Designing a minibinder against a Paenibacillus cell division protein

The target is a cell division protein from Paenibacillus, possibly just one domain of it: MLGRNKKLRQIDTLIGQGTTIEGQIKCQSSLRIDGKFQGEIEATGNVVIGEHGIAESNIHAREVIIAGKVLGDVTTKGHLMIMSSGQLHGNYTGPSIIIHEGAVFNGESRIEKIEPLSMMQESESSTSHKNNKQAG

The starting design is a minibinder of 68 residues: ELPTFRVGLSAMLRLARREARRVGLDPADYRFKSARAEAKDGRVLLTFTFEDKDGRLRRVRPYVPPDQ

Computed backbone of the complex, before any changes:
């Protein structure tokens, strides 16, 4: 596994197949779920729900890849990608969603750029005052 | 800041089929592969990717303003 997949072996936290966990996950990096999780997920990096993974959870992360099942809302700062085997039952909020053929998405997408939580609604006018024309 | 654009999967697929017909893609010859919606420059850009029988990808990018 090592060496050949240095770019792809960044699994900082793994919930393996056959594992069921309930609670809150706060992860400062990337997280992969191949088992069952119920609760809240907050990661500063990427979250991957593997083909066998089931997350009954709201997910907040930089990017999310769903190859398994998610029951809950997903918020990203980057891309959400629902793979052909993936299912999202819930709403998406974030700047980009990619839905592959065969994916199930039962919900709506609110496509917008996500600001830091404490500044989401108020920074709208301030951002356009300072940093307009540079977003993009 | 950026306008909010609400879209469900059914509406996105309906738009994808409409755009495929507009550019002359016959559903019998092309398969829907993915739909992408992203926020850019105060708008929402949609990209629909289709695959032909040879595996070649065709991308169609209609402009859809966010809430007009």
């Amino acid at each position: 596994m090592l060496g050949r997949n240095k770019k792809l072996r960044q699994i900082d936290t793994l919930i393996g197949q056959g594992t069921t966990i309930e609670g809150q996950i706060k992860c400062q990096s990337s997280l992969r779920i191949d088992g069952k999780f119920q609760g809240e997920i907050e990661a500063t990096g990427n979250v991957v729900i593997g083909e066998h993974g089931i997350a009954e959870s709201n997910i907040h992360a930089r990017e999310v890849i769903i190859a398994g099942k998610v029951l809950g809302d997903v918020t990203t700062k980057g891309h959400l990608m629902i793979m052909s085997s993936g299912q999202l039952h819930g709403n998406y909020t974030g700047p980009s969603i990619i839905i592959h053929e065969g994916a199930v998405f039962n919900g709506e997408s609110r496509i917008e750029k996500i600001e830091p939580l404490s500044m989401m609604q108020e920074s709208e006018s301030s951002t356009s005052h300072k940093n307009n024309k540079q977003a993009g | 800041e950026l306008p909010t654009f609400r879209v469900g999967l059914s509406a996105m697929l309906r738009l994808a089929r409409r755009e495929a017909r507009r550019v002359g893609l016959d559903p019998a010859d092309y398969r829907f592969k993915s739909a992408r919606a992203e926020a850019k420059d105060g708008r929402v850009l949609l990209t629909f990717t289709f695959e032909d029988k040879d595996g070649r990808l065709r991308r169609v990018r209609p402009y859809v303003p966010p809430d007009q």

Nothing here comes from a binding experiment; every structure and outcome is predicted. Below, residues numbered up to 68 are the binder's, and higher numbers are the target's.

The binder starts with two strands paired to the target by backbone hydrogen bonds. On its first strand, F5 and V7 pair with target I111 and S109. Along its second, K33, A35, A37 and A39 pair with E101, I99, I97 and P95. The site mixes hydrophobic side chains, including I98, I99, F105 and I111, with charged ones such as E101, E108 and R110.

Should I expect V7->N with A39->H to boost binding? No, expect about the same. N7 loses the backbone bond to target S109, but neighboring G8 gains one to G107. H39 keeps its bond to P95 and adds packing against K113. These gains and losses may cancel, and the starting design stays.

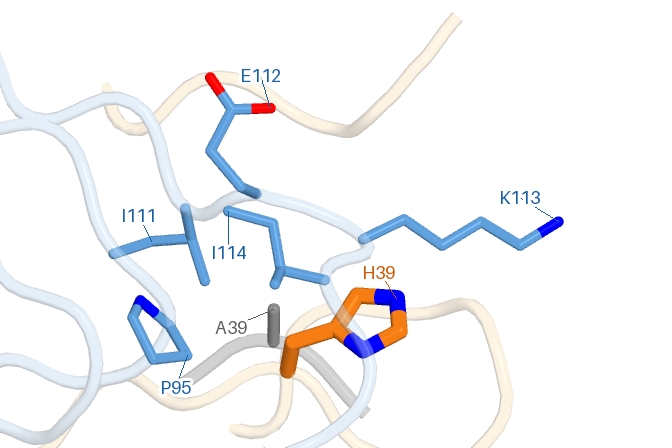
A39->H is shown near target P95, E112 and K113, with the old side chain gray, the new one orange and target residues blue. These views use one predicted model apiece and draw its polar contacts as dashes; a bond that most other predictions lack is treated as absent in the text.

True or false: L2->N, R36->L and A39->P together change binding very little? False; predicted binding deteriorates. The original residues rest against target K113, I98 and E112, respectively, while the variant cannot be placed reliably. Proline has no backbone NH and might disturb the pairing with P95, but its effect is not isolated.

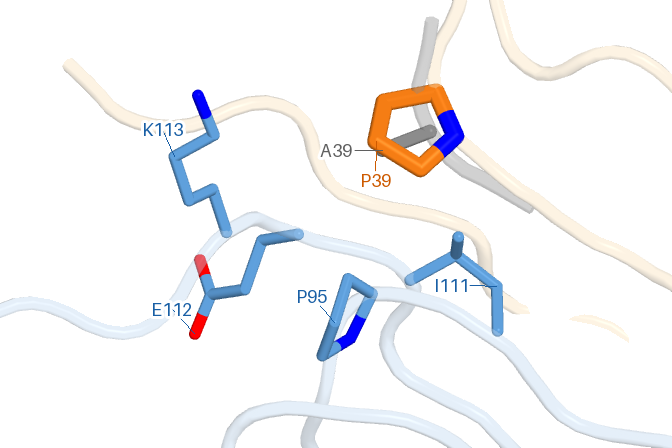
A39->P is overlaid beside target P95, I111, E112 and K113.

Is the variant with E1->G, V7->A and A39->P predicted to improve on the starting design? No, it is a step backward, with no clear binding arrangement. E1 has no steady contact to lose, so the edits at the strand positions paired with target S109 and P95 are likelier causes.

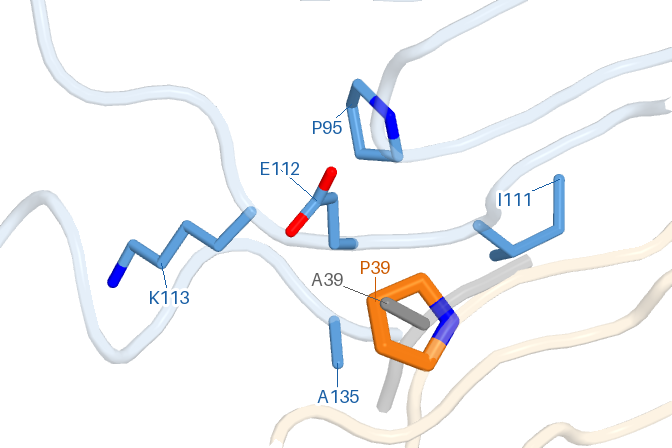
A39->P appears with target P95, I111, E112 and K113.

Should I expect F32->M with A35->R to strengthen binding? No, expect a decline. F32 originally leans on target E101, and A35 pairs with I99. A long, charged arginine may fit poorly beside that hydrophobic residue, though the variant's position is too uncertain to tell.

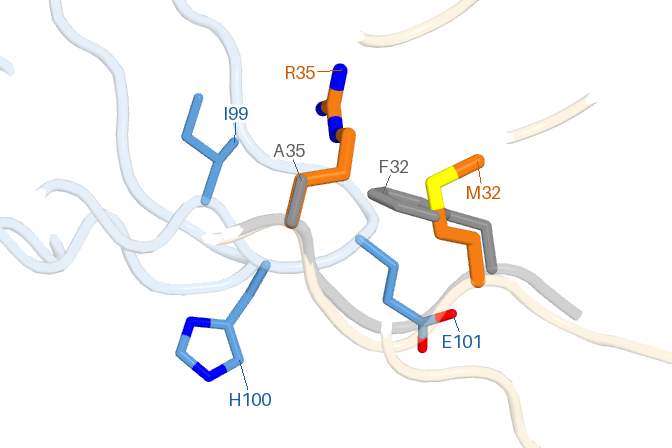
A35->R and F32->M are overlaid near target I99, H100 and E101.

True or false: T4->Y with A37->V makes little difference? False; modelled binding weakens. T4, in a loop, touches target R110 and hydrogen-bonds to E112, while A37 sits against I111. Both replacements are bulkier and could crowd the pairing, but no dependable complex emerges to confirm it.

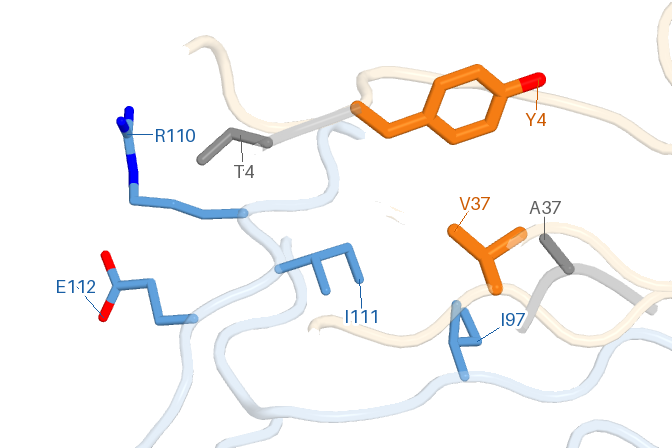
A37->V and T4->Y are drawn with target I97, R110, I111 and E112.

Could you tell me whether R6->E with E38->D is predicted to be an improvement? No, it is roughly equal. E6 gives up the salt bridge to target E108, but also removes a positive charge near R110. D38 trades packing against S96 for a hydrogen bond, and binder R36 gains one to H79. The exchanges seem to balance, and neither edit is kept.

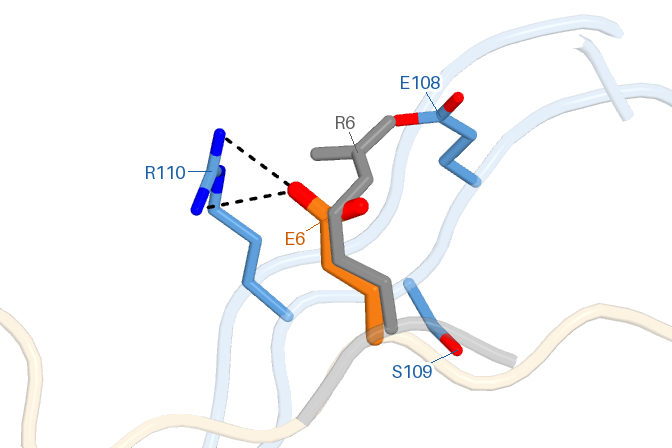
R6->E is shown beside target E108, S109 and R110.

Should I expect a boost from V7->L with A39->V? No, expect weaker binding. Both edits enlarge residues whose backbones pair with the target, at S109 and P95. The variant has no trustworthy placement, so its contacts cannot explain the decline.

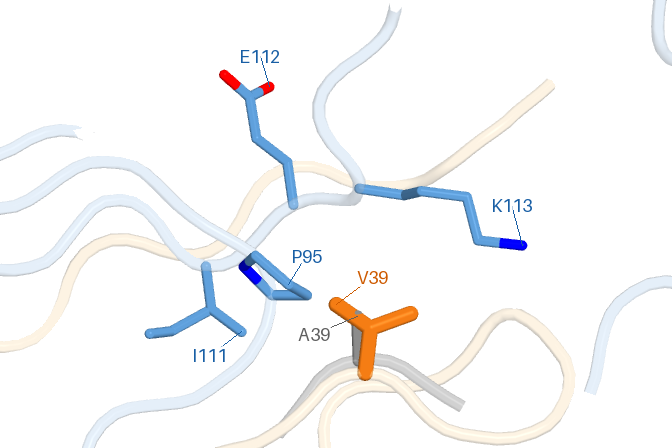
A39->V is overlaid near target P95, I111, E112 and K113.

True or false: L2->N with V7->I leaves binding much as it is? False; predicted binding improves, and this becomes the best design so far. N2 lets go of target K113, while I7 only grazes F105 and S109 where valine made a backbone bond. A larger branched side chain may suit the strand near hydrophobic F105, but the contacts do not clearly explain the gain.

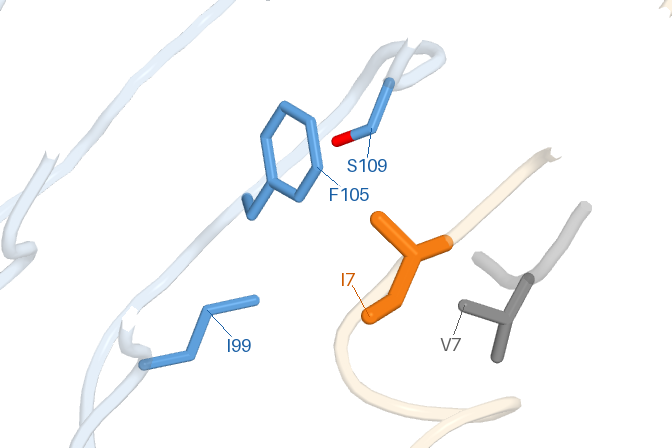
V7->I appears beside target I99, F105 and S109.

Is R36->V with A37->M predicted to beat the best design so far? No, it is a step backward. V36 still touches target I98, and M37 keeps its contacts while adding packing against I97. On the first strand, however, F5 loses its packing with I111 and R6 its salt bridge to E108. The larger methionine may be nudging that strand aside.

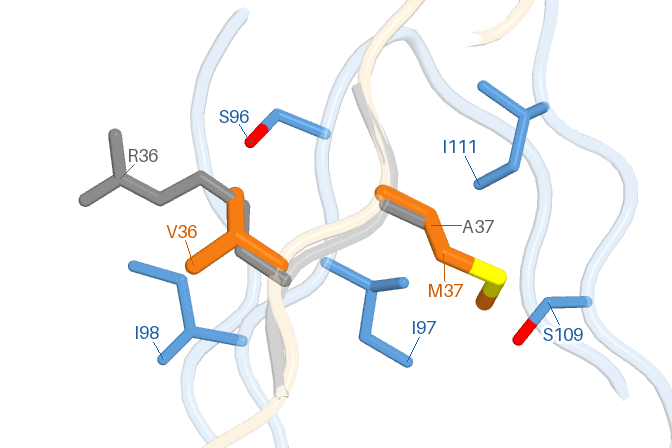
A37->M and R36->V are shown with target I97, I98, S109 and I111.

Should I expect I7->V, S34->M, A37->V and E38->K to boost binding? No, expect a steep decline, with no reliable bound structure. The variant undoes the edit at position 7 and alters residues lying against target H100, I111 and S96. Enlarging A37 again accompanies a loss, though any of the edits could contribute.

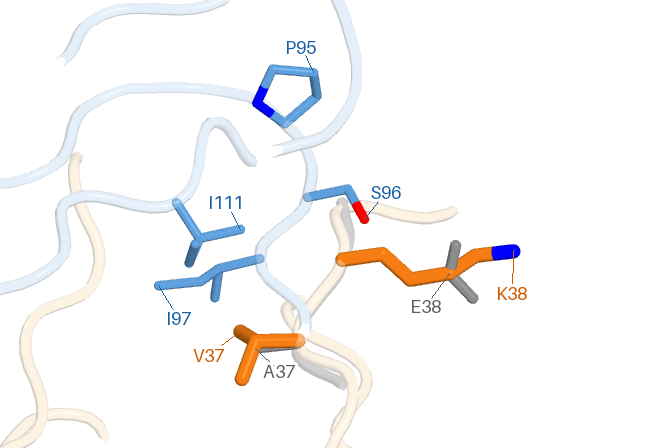
A37->V and E38->K are overlaid beside target P95, S96, I97 and I111.

True or false: N2->D, R6->E, A35->S and R43->M hardly alter binding? False; predicted binding deteriorates sharply, and the binder's placement becomes uncertain. The edits make the binder more negative, remove the salt bridge partner of target E108 and put a polar group by I99. R6->E was tolerated earlier alongside E38->D, so it may not explain this loss alone.

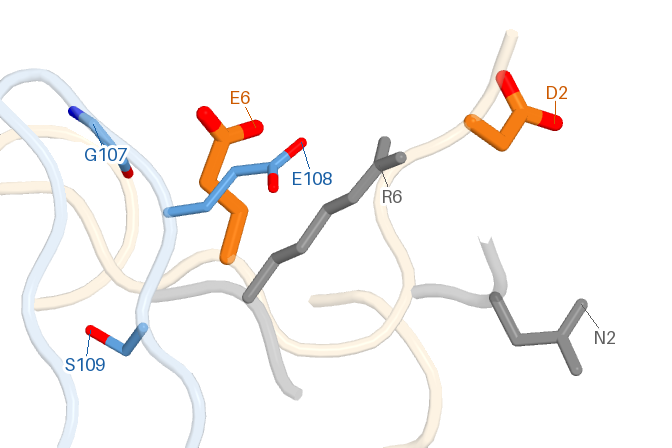
R6->E and N2->D are drawn with target G107, E108 and S109.

Would you say K33->R, A39->P and V44->L are a predicted improvement? Yes, and all are carried forward. R33 preserves the backbone bond and salt bridge to target E101. P39 gives up the backbone bond to P95 and nestles against P95, I111 and K113, while L44, on the third strand, stays against I111. Elsewhere, R36 gains a hydrogen bond to S96, and F5 and E38 lose packing. A snugger hydrophobic fit around I111 may be the benefit. Proline at 39 also appeared in losing variants, so its setting seems to matter.

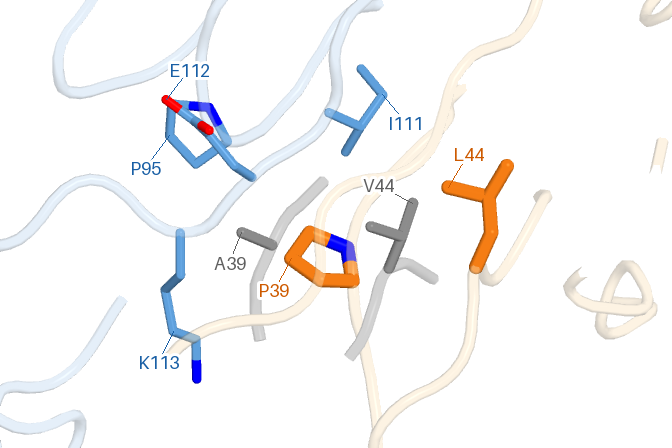
A39->P and V44->L appear with target P95, I111, E112 and K113.

Should I expect F5->W with P62->V to boost binding? Yes, a boost is predicted, and both edits stay. W5 keeps the backbone bond to target I111 and restores the packing that F5 had lost, plausibly because its larger ring reaches farther. T4 loses its contact with R110, and R36 its bond to S96. Position 62 has no steady target contact before or after, though it could help indirectly.

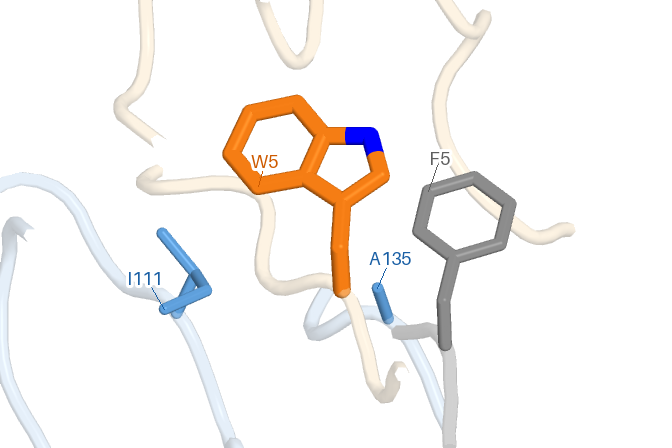
F5->W is shown with target I111 and A135.

True or false: G8->T with R36->L changes binding very little? False; computed binding improves, giving a new best design so far. In the loop, G8 only brushes target G107, whereas T8 has a side chain to rest against E108. L36 loses arginine's hydrogen bond to H79 but stays against I98, a natural partner for leucine. Either edit may outweigh the packing lost between A37 and I111 and between P39 and P95.

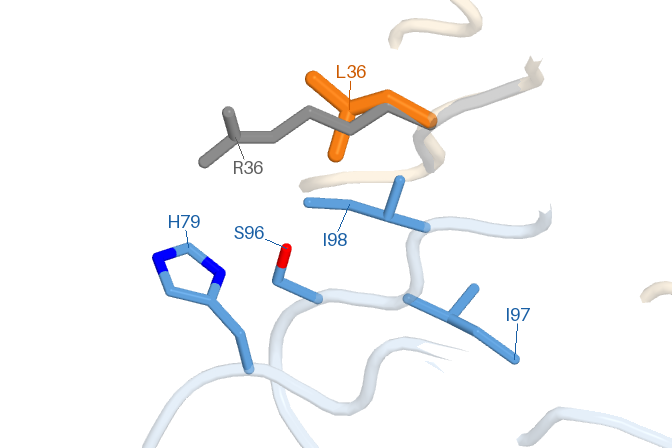
R36->L appears beside target H79, S96, I97 and I98.

Is the variant with A28->R, R59->P, R61->Y and V64->L predicted to be an improvement? Yes, and these edits are kept. They lie in a loop and the fourth strand, and none touches the target steadily before or after. T4 even loses packing with target E112, and S34 with H100. The contacts do not explain the gain, which might come through the binder's own fold.

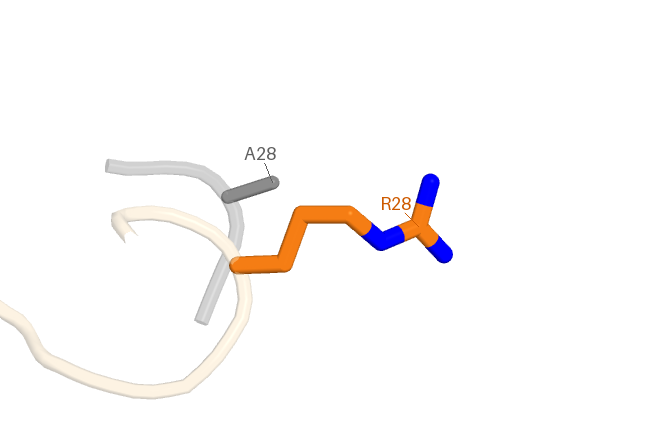
A28->R is shown with no target residue close enough to draw.

Should I expect W5->Q, L9->I and E38->D to tighten binding? No, expect a large decline, with no well-defined complex. Polar glutamine replaces the ring covering target I111, and isoleucine reshapes the helix residue lying against I99 and F105. E38 only skims P95 and S96, and aspartate was tolerated there earlier, so the first two edits are likelier causes.

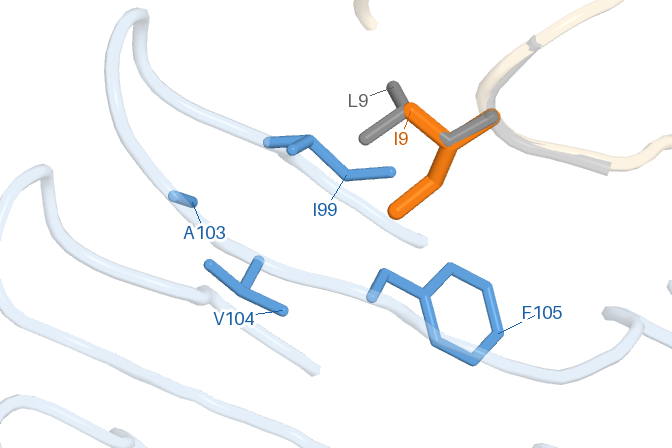
L9->I is overlaid near target I99, A103, V104 and F105.

True or false: N2->H, R6->H, I7->N and S34->M have little effect? False; predicted binding falls a long way. H2 remains peripheral, H6 gains a hydrogen bond to target E108, N7 keeps the backbone bond to S109, and M34 settles against I98 and H100. However, T8 loses its packing with E108, and binder M12 with I99. Those losses may matter, but they do not single out an edit.

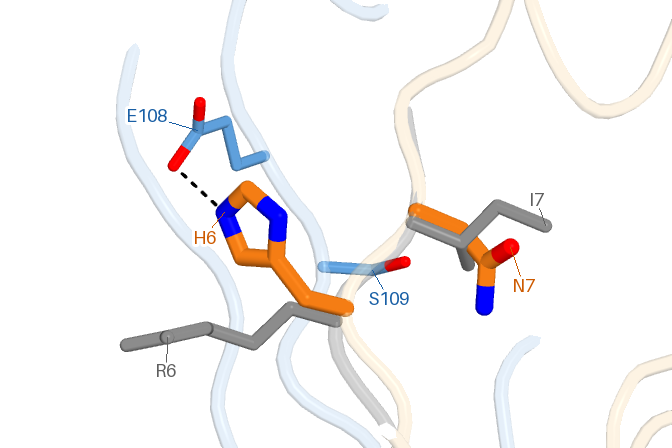
R6->H and I7->N are drawn with target E108 and S109.

Could you tell me whether L9->N with A35->I is predicted to improve on the best design so far? No, it is a step backward. N9 still touches target F105 but no longer I99, which also loses its contact with binder M12. I35 keeps its backbone bond, and T4 regains packing with E112. Uncovering hydrophobic I99 is a plausible cost, whether polar N9 or bulkier I35 causes it.

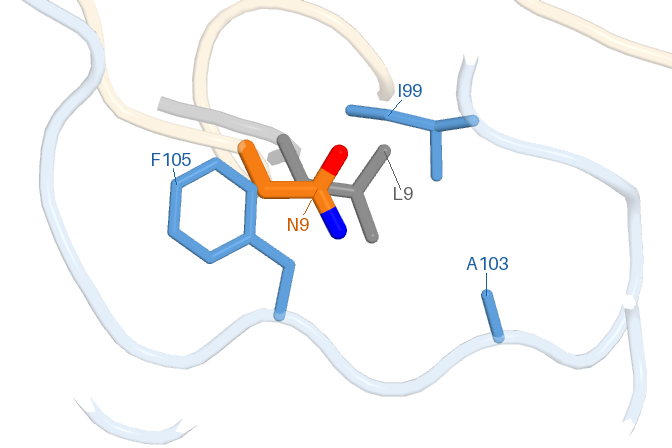
L9->N appears with target I99, A103 and F105.

The best design overall carries L2->N, F5->W, V7->I, G8->T, A28->R, K33->R, R36->L, A39->P, V44->L, R59->P, R61->Y, P62->V and V64->L. Its interface is modelled with confidence, and it is predicted to bind far better than the start: ENPTWRITLSAMLRLARREARRVGLDPRDYRFRSALAEPKDGRLLLTFTFEDKDGRLRPVYVYLPPDQ

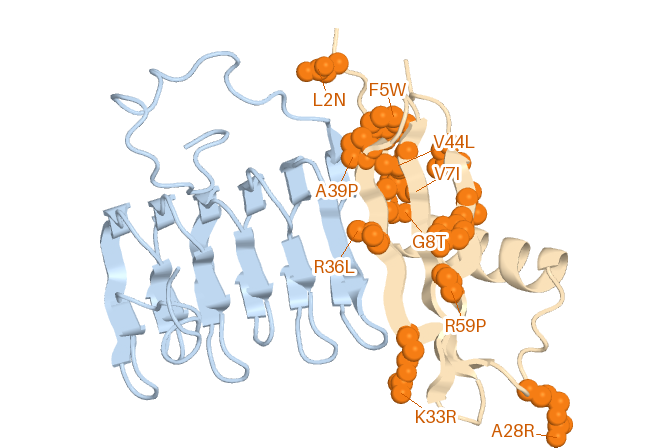
The whole final complex shows the target in pale blue and the binder in pale orange, with side chains that differ from the start as orange spheres.

What, then, does this target want from a binder? The predictions favor two paired strands, with binder positions 5 and 7 bonding to the backbone of target I111 and S109, and positions 33, 35 and 37 to E101, I99 and I97. Around them, they favor hydrophobic cover: a large aromatic at 5, proline at 39 and leucine at 44 around target I111, isoleucine at 7, leucine at 36 against I98, and L9 and M12 over I99, with L9 also reaching F105. A positive side chain at 33 complements target E101, which F32 also touches, while R6 and T8 rest against E108.

The predictions argue against enlarging the alanines at 35 and 37, since every variant that does so fares worse, and against polar replacements at 5 and 9. Because the edits always come in groups, these preferences are inferences from combinations, and a residue that appears in a losing variant may still suit another setting.